# Mutational analysis of a minibinder against holo-[acyl-carrier-protein] synthase

The target was holo-[acyl-carrier-protein] synthase from Bacillota, the enzyme that attaches phosphopantetheine to acyl carrier protein. The site combined arginine-rich helices, aromatic side chains and a glycine-rich loop, and the binder was a helical protein of 92 residues. All structures and binding effects described here were computed, not measured.

Target sequence: MIRGIGIDIIEIERIRRAVERHSGFVDRFFAPEEAAYYRKRGMNASSIAGGFAAKEAVVKAMGAGFGSFGWRDVVVIRNSRGKPEVKVRGAAKDLCEGLGIGRIFVSISHSRDYAAAQAVAIGGDGHEDCNTGTDEMY

Starting binder sequence: NNEEEKEFEFSIGILKMLAEDIGDEEINEILAEIIELLRKADPKIREKVIEKLLSILMQGESEDEEDEEERNRKVREGLREIIEELKEDLNQ

Predicted starting complex, target first:
Amino acid sequence: MIRGIGIDIIEIERIRRAVERHSGFVDRFFAPEEAAYYRKRGMNASSIAGGFAAKEAVVKAMGAGFGSFGWRDVVVIRNSRGKPEVKVRGAAKDLCEGLGIGRIFVSISHSRDYAAAQAVAIGGDGHEDCNTGTDEMY
Amino acid sequence: NNEEEKEFEFSIGILKMLAEDIGDEEINEILAEIIELLRKADPKIREKVIEKLLSILMQGESEDEEDEEERNRKVREGLREIIEELKEDLNQ
């Protein structure tokens, strides 16, 4: 059962400027594993913009806004084939459980100037699909 | 503590850069006021407000002049609401 949908679009040039002007930009918005992914791929502004749009789309699909949880609590990782997958942590995970959201799917697309993302929140018990982010590392 | 203050100043640096990039003088003035209030706030309030600020300042906009002004107006309104909420939190 679909619990929500969200879409977001962001200008790639704005992300490029932010990354160029402040070396800590990616680290403030992205979890360590996300930042590592972007560093391994040369800090590509288009890819980073896609990650931003994905986070916004996910939060919209949850019917929420940043503040109740942080930007780094919504993690968009890539599997071995490059497909984006969503992992929620902390207060974002608690919200998903309270809303009956079990899984969140995301798709990212780019044009020359913009990155766009769509997210779909799917019902469930929250234990199987909304990954808790229970890592042994911090 | 020292780590919390380092993270706070790091976040403030990002917020200032984002606001300067927008280029609206009033947005920069409102942000400066918010930052001074945040210096008085405990870490939980700081974290919550900073995440909201990052979201507000990062909202994407059209290149159209009318859309840019409407975006700036919405950003100013959002920031003013944060001031009101923060003042109430600090007075409790």

Each design was compared with its parent, the best design up to that point.

## 1. I14R

I14R, in binder helix 1, was predicted to impair binding severely and was discarded. The isoleucine had rested against target His22, Phe25 and Arg28, whereas the mutant could not be placed reliably. A positive charge probably fitted poorly in a partly hydrophobic patch beside a target arginine.

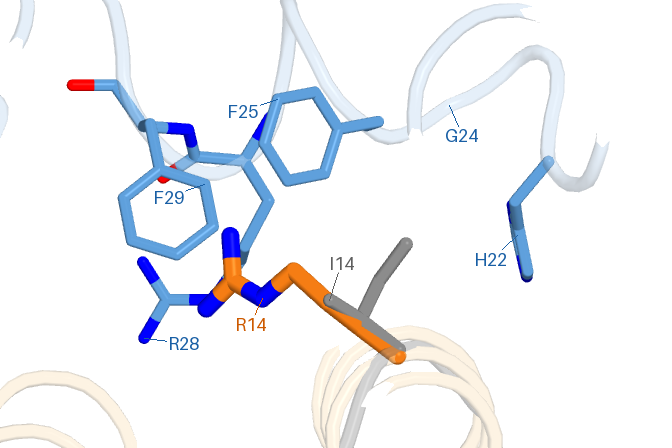
I14R overlaid on the parent pose, with the old side chain in gray, the new one in orange and target His22, Phe25 and Arg28 in blue. Here and below, any dashes link polar atoms that lie close in one sampled model; the text follows the consensus of the predictions, so the two can differ.

## 2. D21E

Lengthening an acidic side chain in helix 1 by D21E was computed to be unfavorable. The aspartate had formed salt bridges with target Arg17 and Arg21, which glutamate only grazed. Because the charge was unchanged, side-chain length and geometry seemed to matter. The parent was kept.

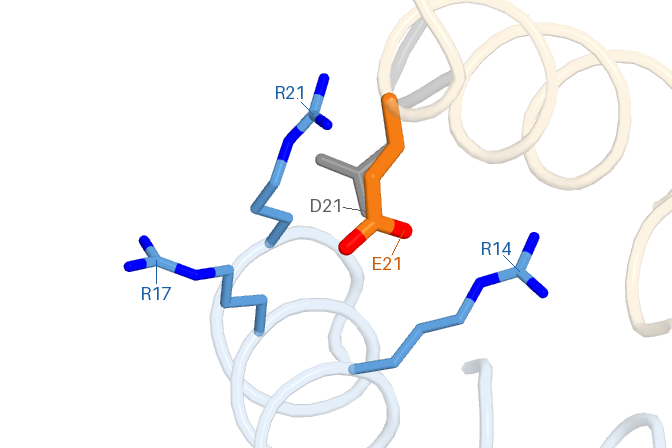
D21E with target Arg14, Arg17 and Arg21.

## 3. M17R

M17R, also in helix 1, was predicted to weaken binding and was dropped. Methionine had lain against target Ala18, Arg21 and His22. The mutant adopted a different pose, its arginine pairing with target Glu56 and touching Trp71. The original, basic surroundings presumably suited an uncharged side chain better.

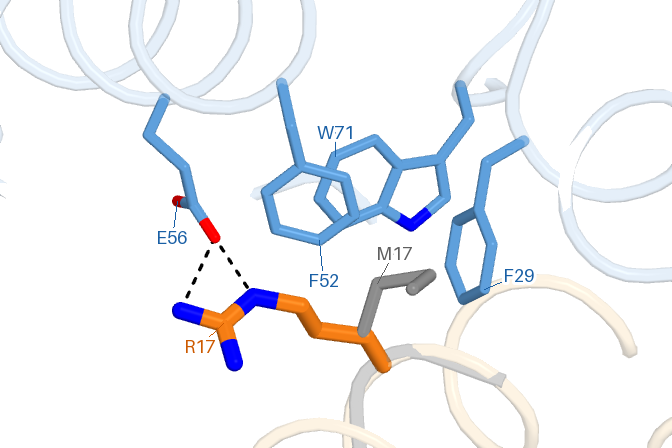
M17R near target Glu56 and Trp71, with the parent overlaid on the new pose.

## 4. K52M

K52M, in helix 3, left predicted binding essentially unchanged, so the parent stood. Lysine had contacted target Gly67, while methionine only brushed Phe66 and Gly67. The added hydrophobicity apparently found little use on this loop.

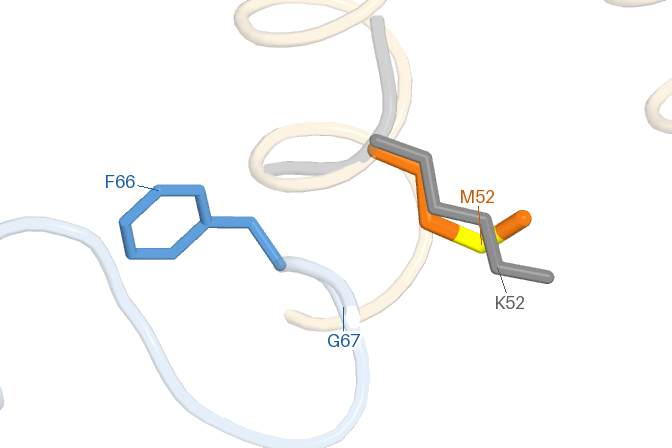
K52M beside target Phe66 and Gly67.

## 5. E51N

E51N, in helix 3, was predicted to stabilize the complex, and this design became the parent. Asparagine gave up the glutamate's salt bridge to target Arg28, but stayed against Phe66 and Gly70, kept a backbone hydrogen bond with Trp71 and now also packed against that residue.

Binder Glu47 took over the pairing with target Arg28, and binder Ile14 and Ile50 reached target Phe29. Losses included the salt bridge from binder Glu7 to target Arg72. The shorter, neutral side chain may have let the helices settle better against the aromatic surface.

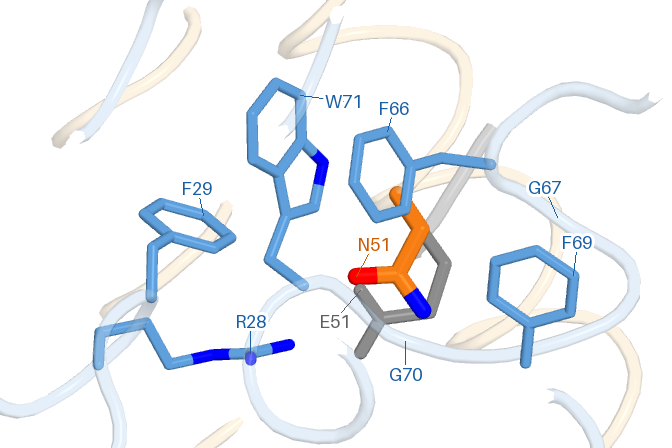
E51N among target Arg28, Phe66, Gly70 and Trp71.

## 6. S55A

The helix 3 mutation S55A was inferior by the score and was not retained. In the new parent, the serine hydrogen-bonded to target Glu56. Alanine made only glancing contact with target Glu56, Phe66 and Trp71, suggesting that the hydroxyl group was the useful feature.

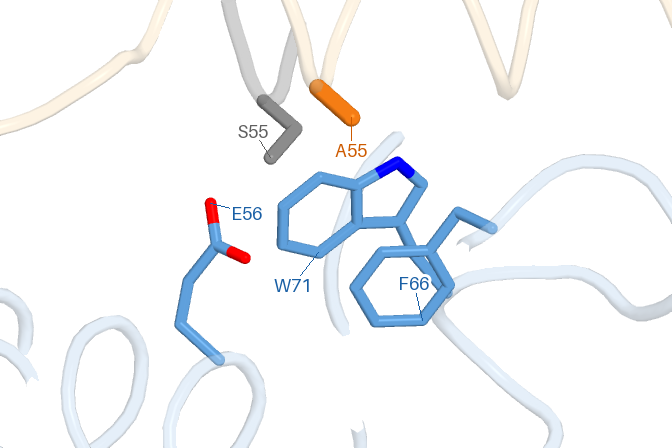
S55A with target Glu56, Phe66 and Trp71.

## 7. S62K

S62K, in the loop after helix 3, was computed to be neutral and was not adopted. Serine had no persistent target contact, and lysine gained a backbone hydrogen bond with target Tyr114 without evident benefit.

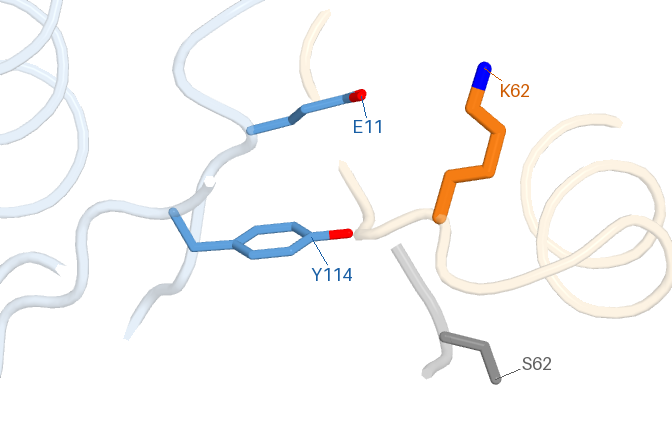
S62K near target Glu11 and Tyr114, with the parent overlaid on the new pose.

## 8. E63P

In the same loop, E63P scored about level with the parent, which was kept. Proline packed against target Ile9, whereas glutamate had lacked a steady partner. This contact appeared to contribute little.

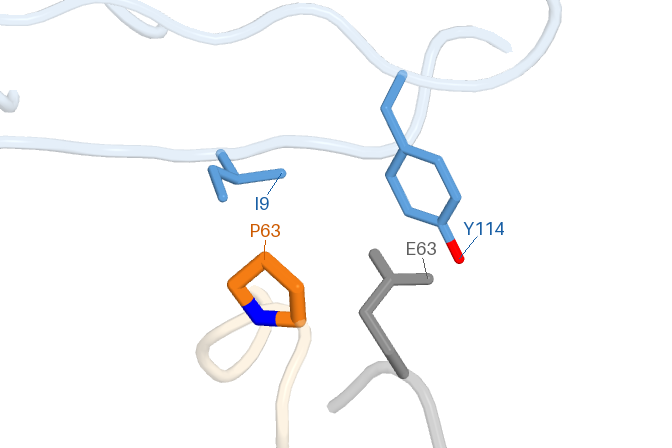
E63P with target Ile9 and Tyr114.

## 9. L54G

L54G, in helix 3, was predicted to strengthen binding and was carried forward alongside E51N. Leucine had packed against target Phe29, Phe52 and Trp71, which glycine scarcely reached. Binder Leu18 now engaged target Phe25 and Phe29, while binder Ile14 and Ile50 lost contact with the latter.

Glycine usually costs both packing and helix stability. Here, removing bulk may have allowed helix 1 to sit more favorably, although the contacts explained the gain only in part.

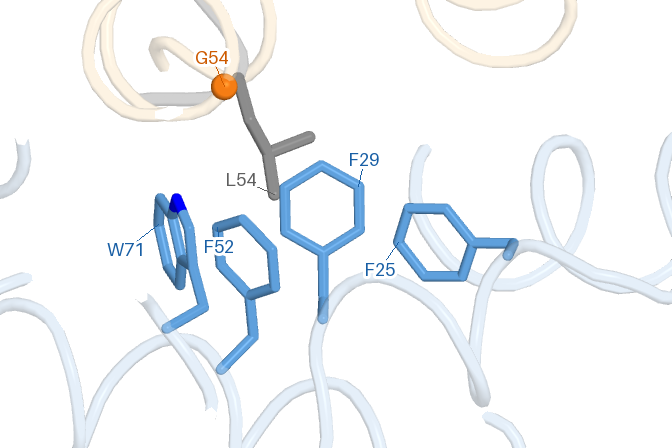
L54G facing target Phe25, Phe29, Phe52 and Trp71.

## 10. E63P

Repeated on the E51N+L54G parent, E63P again made no appreciable difference to predicted binding and was left out. Glutamate still had no steady contact, and proline merely skimmed target Tyr114, consistent with a peripheral position.

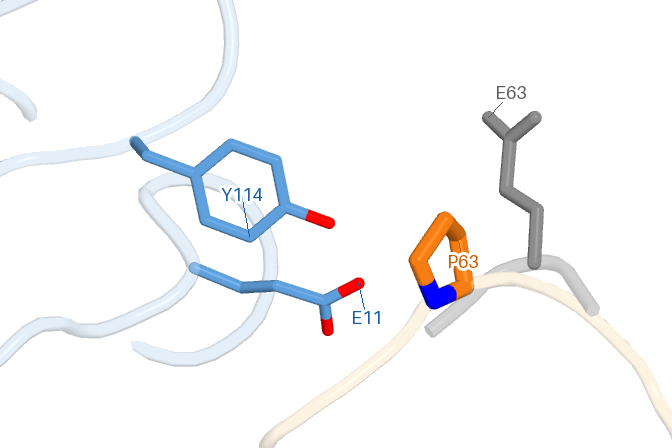
E63P with target Glu11 and Tyr114.

## 11. I14S

I14S, in helix 1, was predicted to destabilize the complex and was rejected. Serine hydrogen-bonded to target His22 but forfeited the isoleucine's packing against His22, Gly24, Phe25 and Arg28. Binder Asp21 also lost its salt bridge to target Arg21. Together with I14R, this suggested a need for nonpolar bulk here.

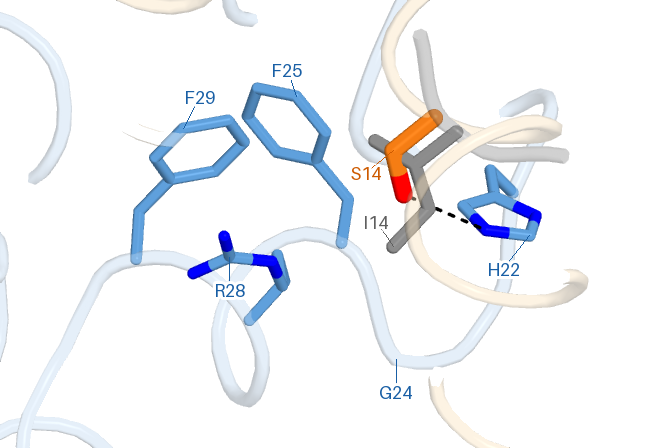
I14S among target His22, Gly24, Phe25 and Arg28.

## 12. D21G

Removing a helix 1 side chain by D21G was computed to be unfavorable, and the parent remained. The aspartate had by now formed salt bridges with target Arg14, Arg17 and Arg21, whereas glycine retained only faint contact with Arg21. Read with D21E, this implied that both the carboxylate and its placement counted.

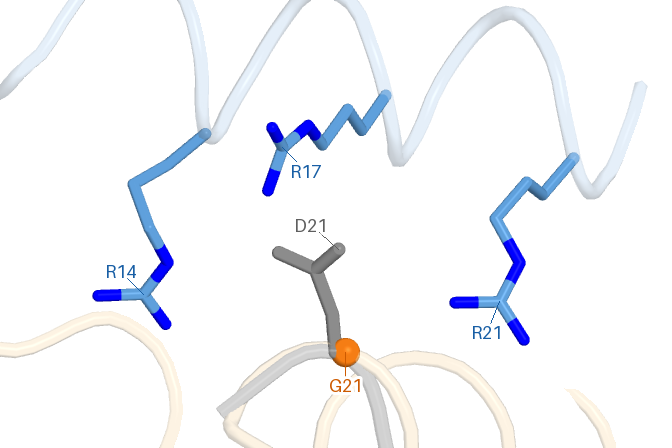
D21G with target Arg14, Arg17 and Arg21.

## 13. M58A

M58A, in helix 3, was predicted to weaken binding greatly and was discarded. Methionine had nestled against target Arg14, Ile15 and Phe52, of which alanine reached only Phe52. Helix 1 also lost packing, so the long side chain probably filled a hydrophobic recess that helped anchor the wider interface.

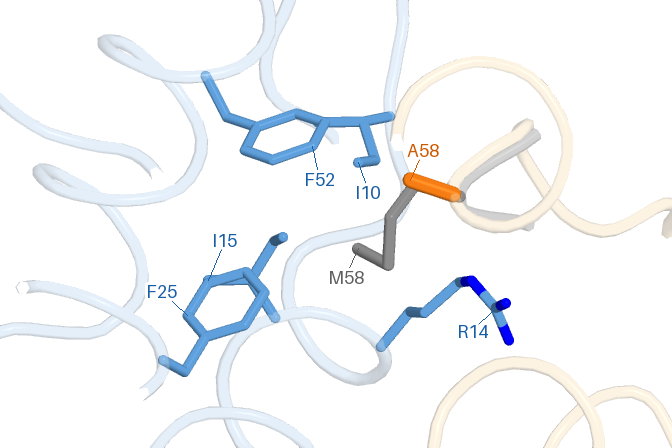
M58A with target Arg14, Ile15, Phe25 and Phe52.

## 14. I22K

The helix 1 mutation I22K was inferior by the score and was dropped. Isoleucine had lightly touched target Arg14, and lysine brought a positive charge close to it. Repulsion was a likely cause, and binder Phe10, Ile14 and Leu18 also lost some packing.

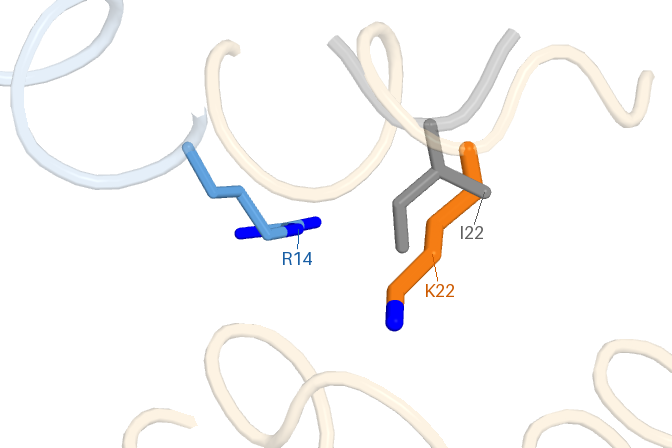
I22K beside target Arg14.

## 15. I22L

At the same position, I22L was computed to be neutral and was not adopted. Leucine packed more fully against target Arg14, but binder Phe10 lost contact with target Arg28, as did binder Asn51 with target Gly67. Tolerance of leucine supported charge as the problem with lysine.

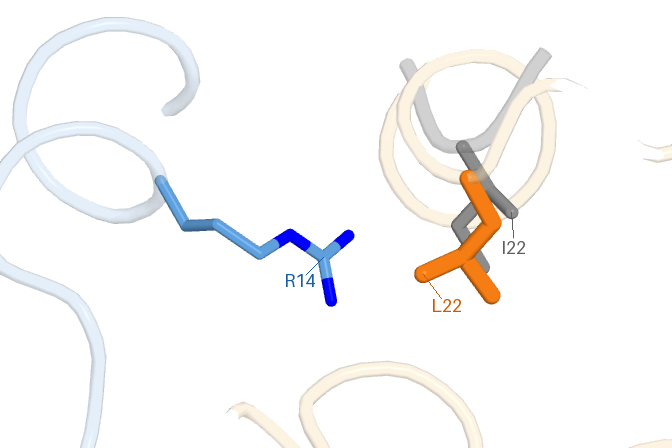
I22L beside target Arg14.

## 16. E61L

E61L, in the loop after helix 3, was predicted to destabilize the complex markedly and was rejected. Glutamate had formed a salt bridge with target Arg17, despite lying near target Glu11. Leucine instead made packing contact and a backbone hydrogen bond with target Arg14, while binder Leu18 lost its own bond to that residue and its contact with target Phe25. The salt bridge apparently outweighed the nearby repulsion.

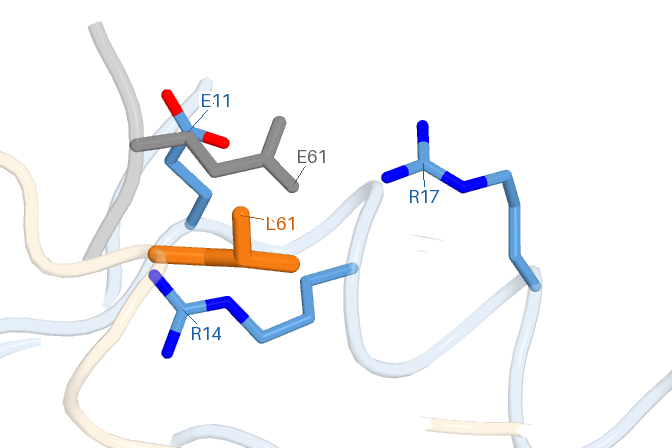
E61L with target Glu11, Arg14 and Arg17.

## 17. N51L

N51L, in helix 3, was computed to be strongly unfavorable, so asparagine stayed. It had made hydrogen bonds with target Arg28, Gly67 and Trp71, all of which disappeared as leucine shifted onto target Phe29 and Gly70. Binder Phe10 and Ile14 also parted from target Arg28. Since asparagine outperformed both glutamate and leucine, the position seemed to prefer a compact, neutral, polar group.

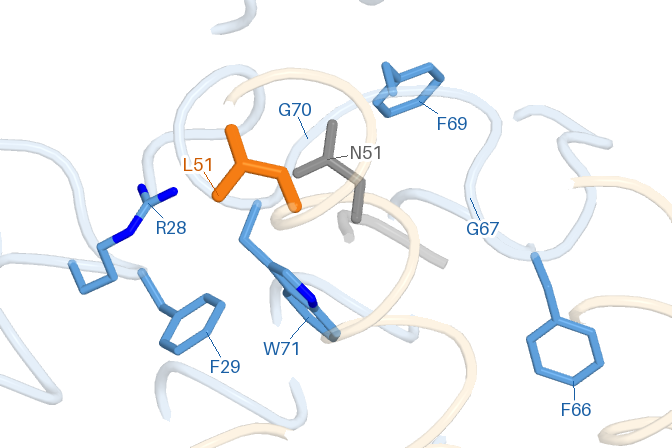
N51L among target Arg28, Phe29, Gly67, Gly70 and Trp71.

## 18. I50Y

Predicted binding was about the same with I50Y, in helix 3, and the parent was retained. Isoleucine had only grazed target Arg28, whereas tyrosine lay against Arg28 and Phe29. This gain may have been offset by loss of the hydrogen bond between binder Asn51 and target Arg28.

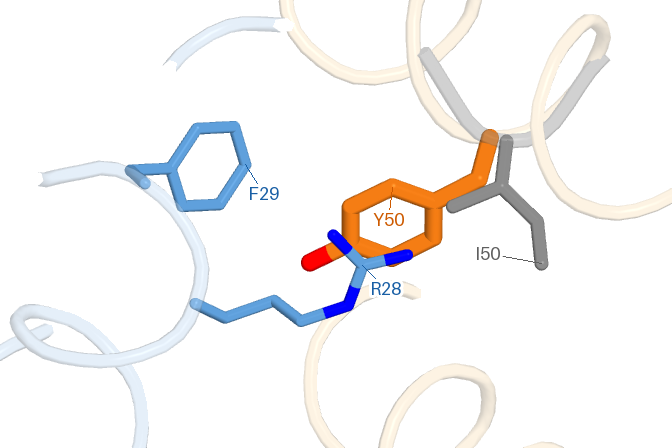
I50Y with target Arg28 and Phe29.

## Final design and preferences of the target

The best design was E51N+L54G. It was predicted to improve binding over the starting design, and its interface was modelled with confidence.

Final binder sequence: NNEEEKEFEFSIGILKMLAEDIGDEEINEILAEIIELLRKADPKIREKVINKLGSILMQGESEDEEDEEERNRKVREGLREIIEELKEDLNQ

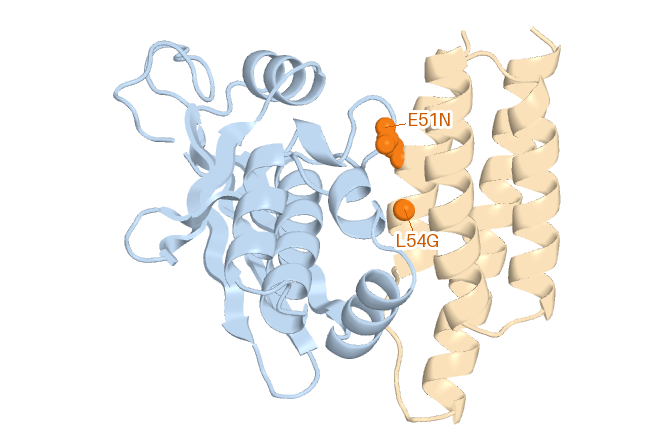
The final complex, with the target in pale blue, the binder in pale orange and the E51N+L54G positions as orange spheres.

The predictions favored a nonpolar core, with binder Ile14 against target His22 and Phe25, and binder Met58 against target Ile15 and Phe52. Binder Met17 extended this surface, as did Phe10 and Leu18, neither of which was mutated. More bulk was not always preferred: glycine surpassed leucine at binder position 54, at least alongside E51N.

Around that core, the predictions favored acidic residues facing the target's Arg14, Arg17 and Arg21 cluster, namely aspartate at binder position 21 and glutamate at 61. They also favored small hydrogen-bonding side chains, with binder Asn51 between target Arg28 and the glycine-rich loop, and binder Ser55 at target Glu56. Binder positions 50, 52, 62 and 63 tolerated the mutations tried without gain. The computed results argued against positive charge at binder positions 14, 17 and 22, truncation at 14, 21, 55 and 58, a longer acid at 21, and leucine in place of the polar residues at 51 and 61.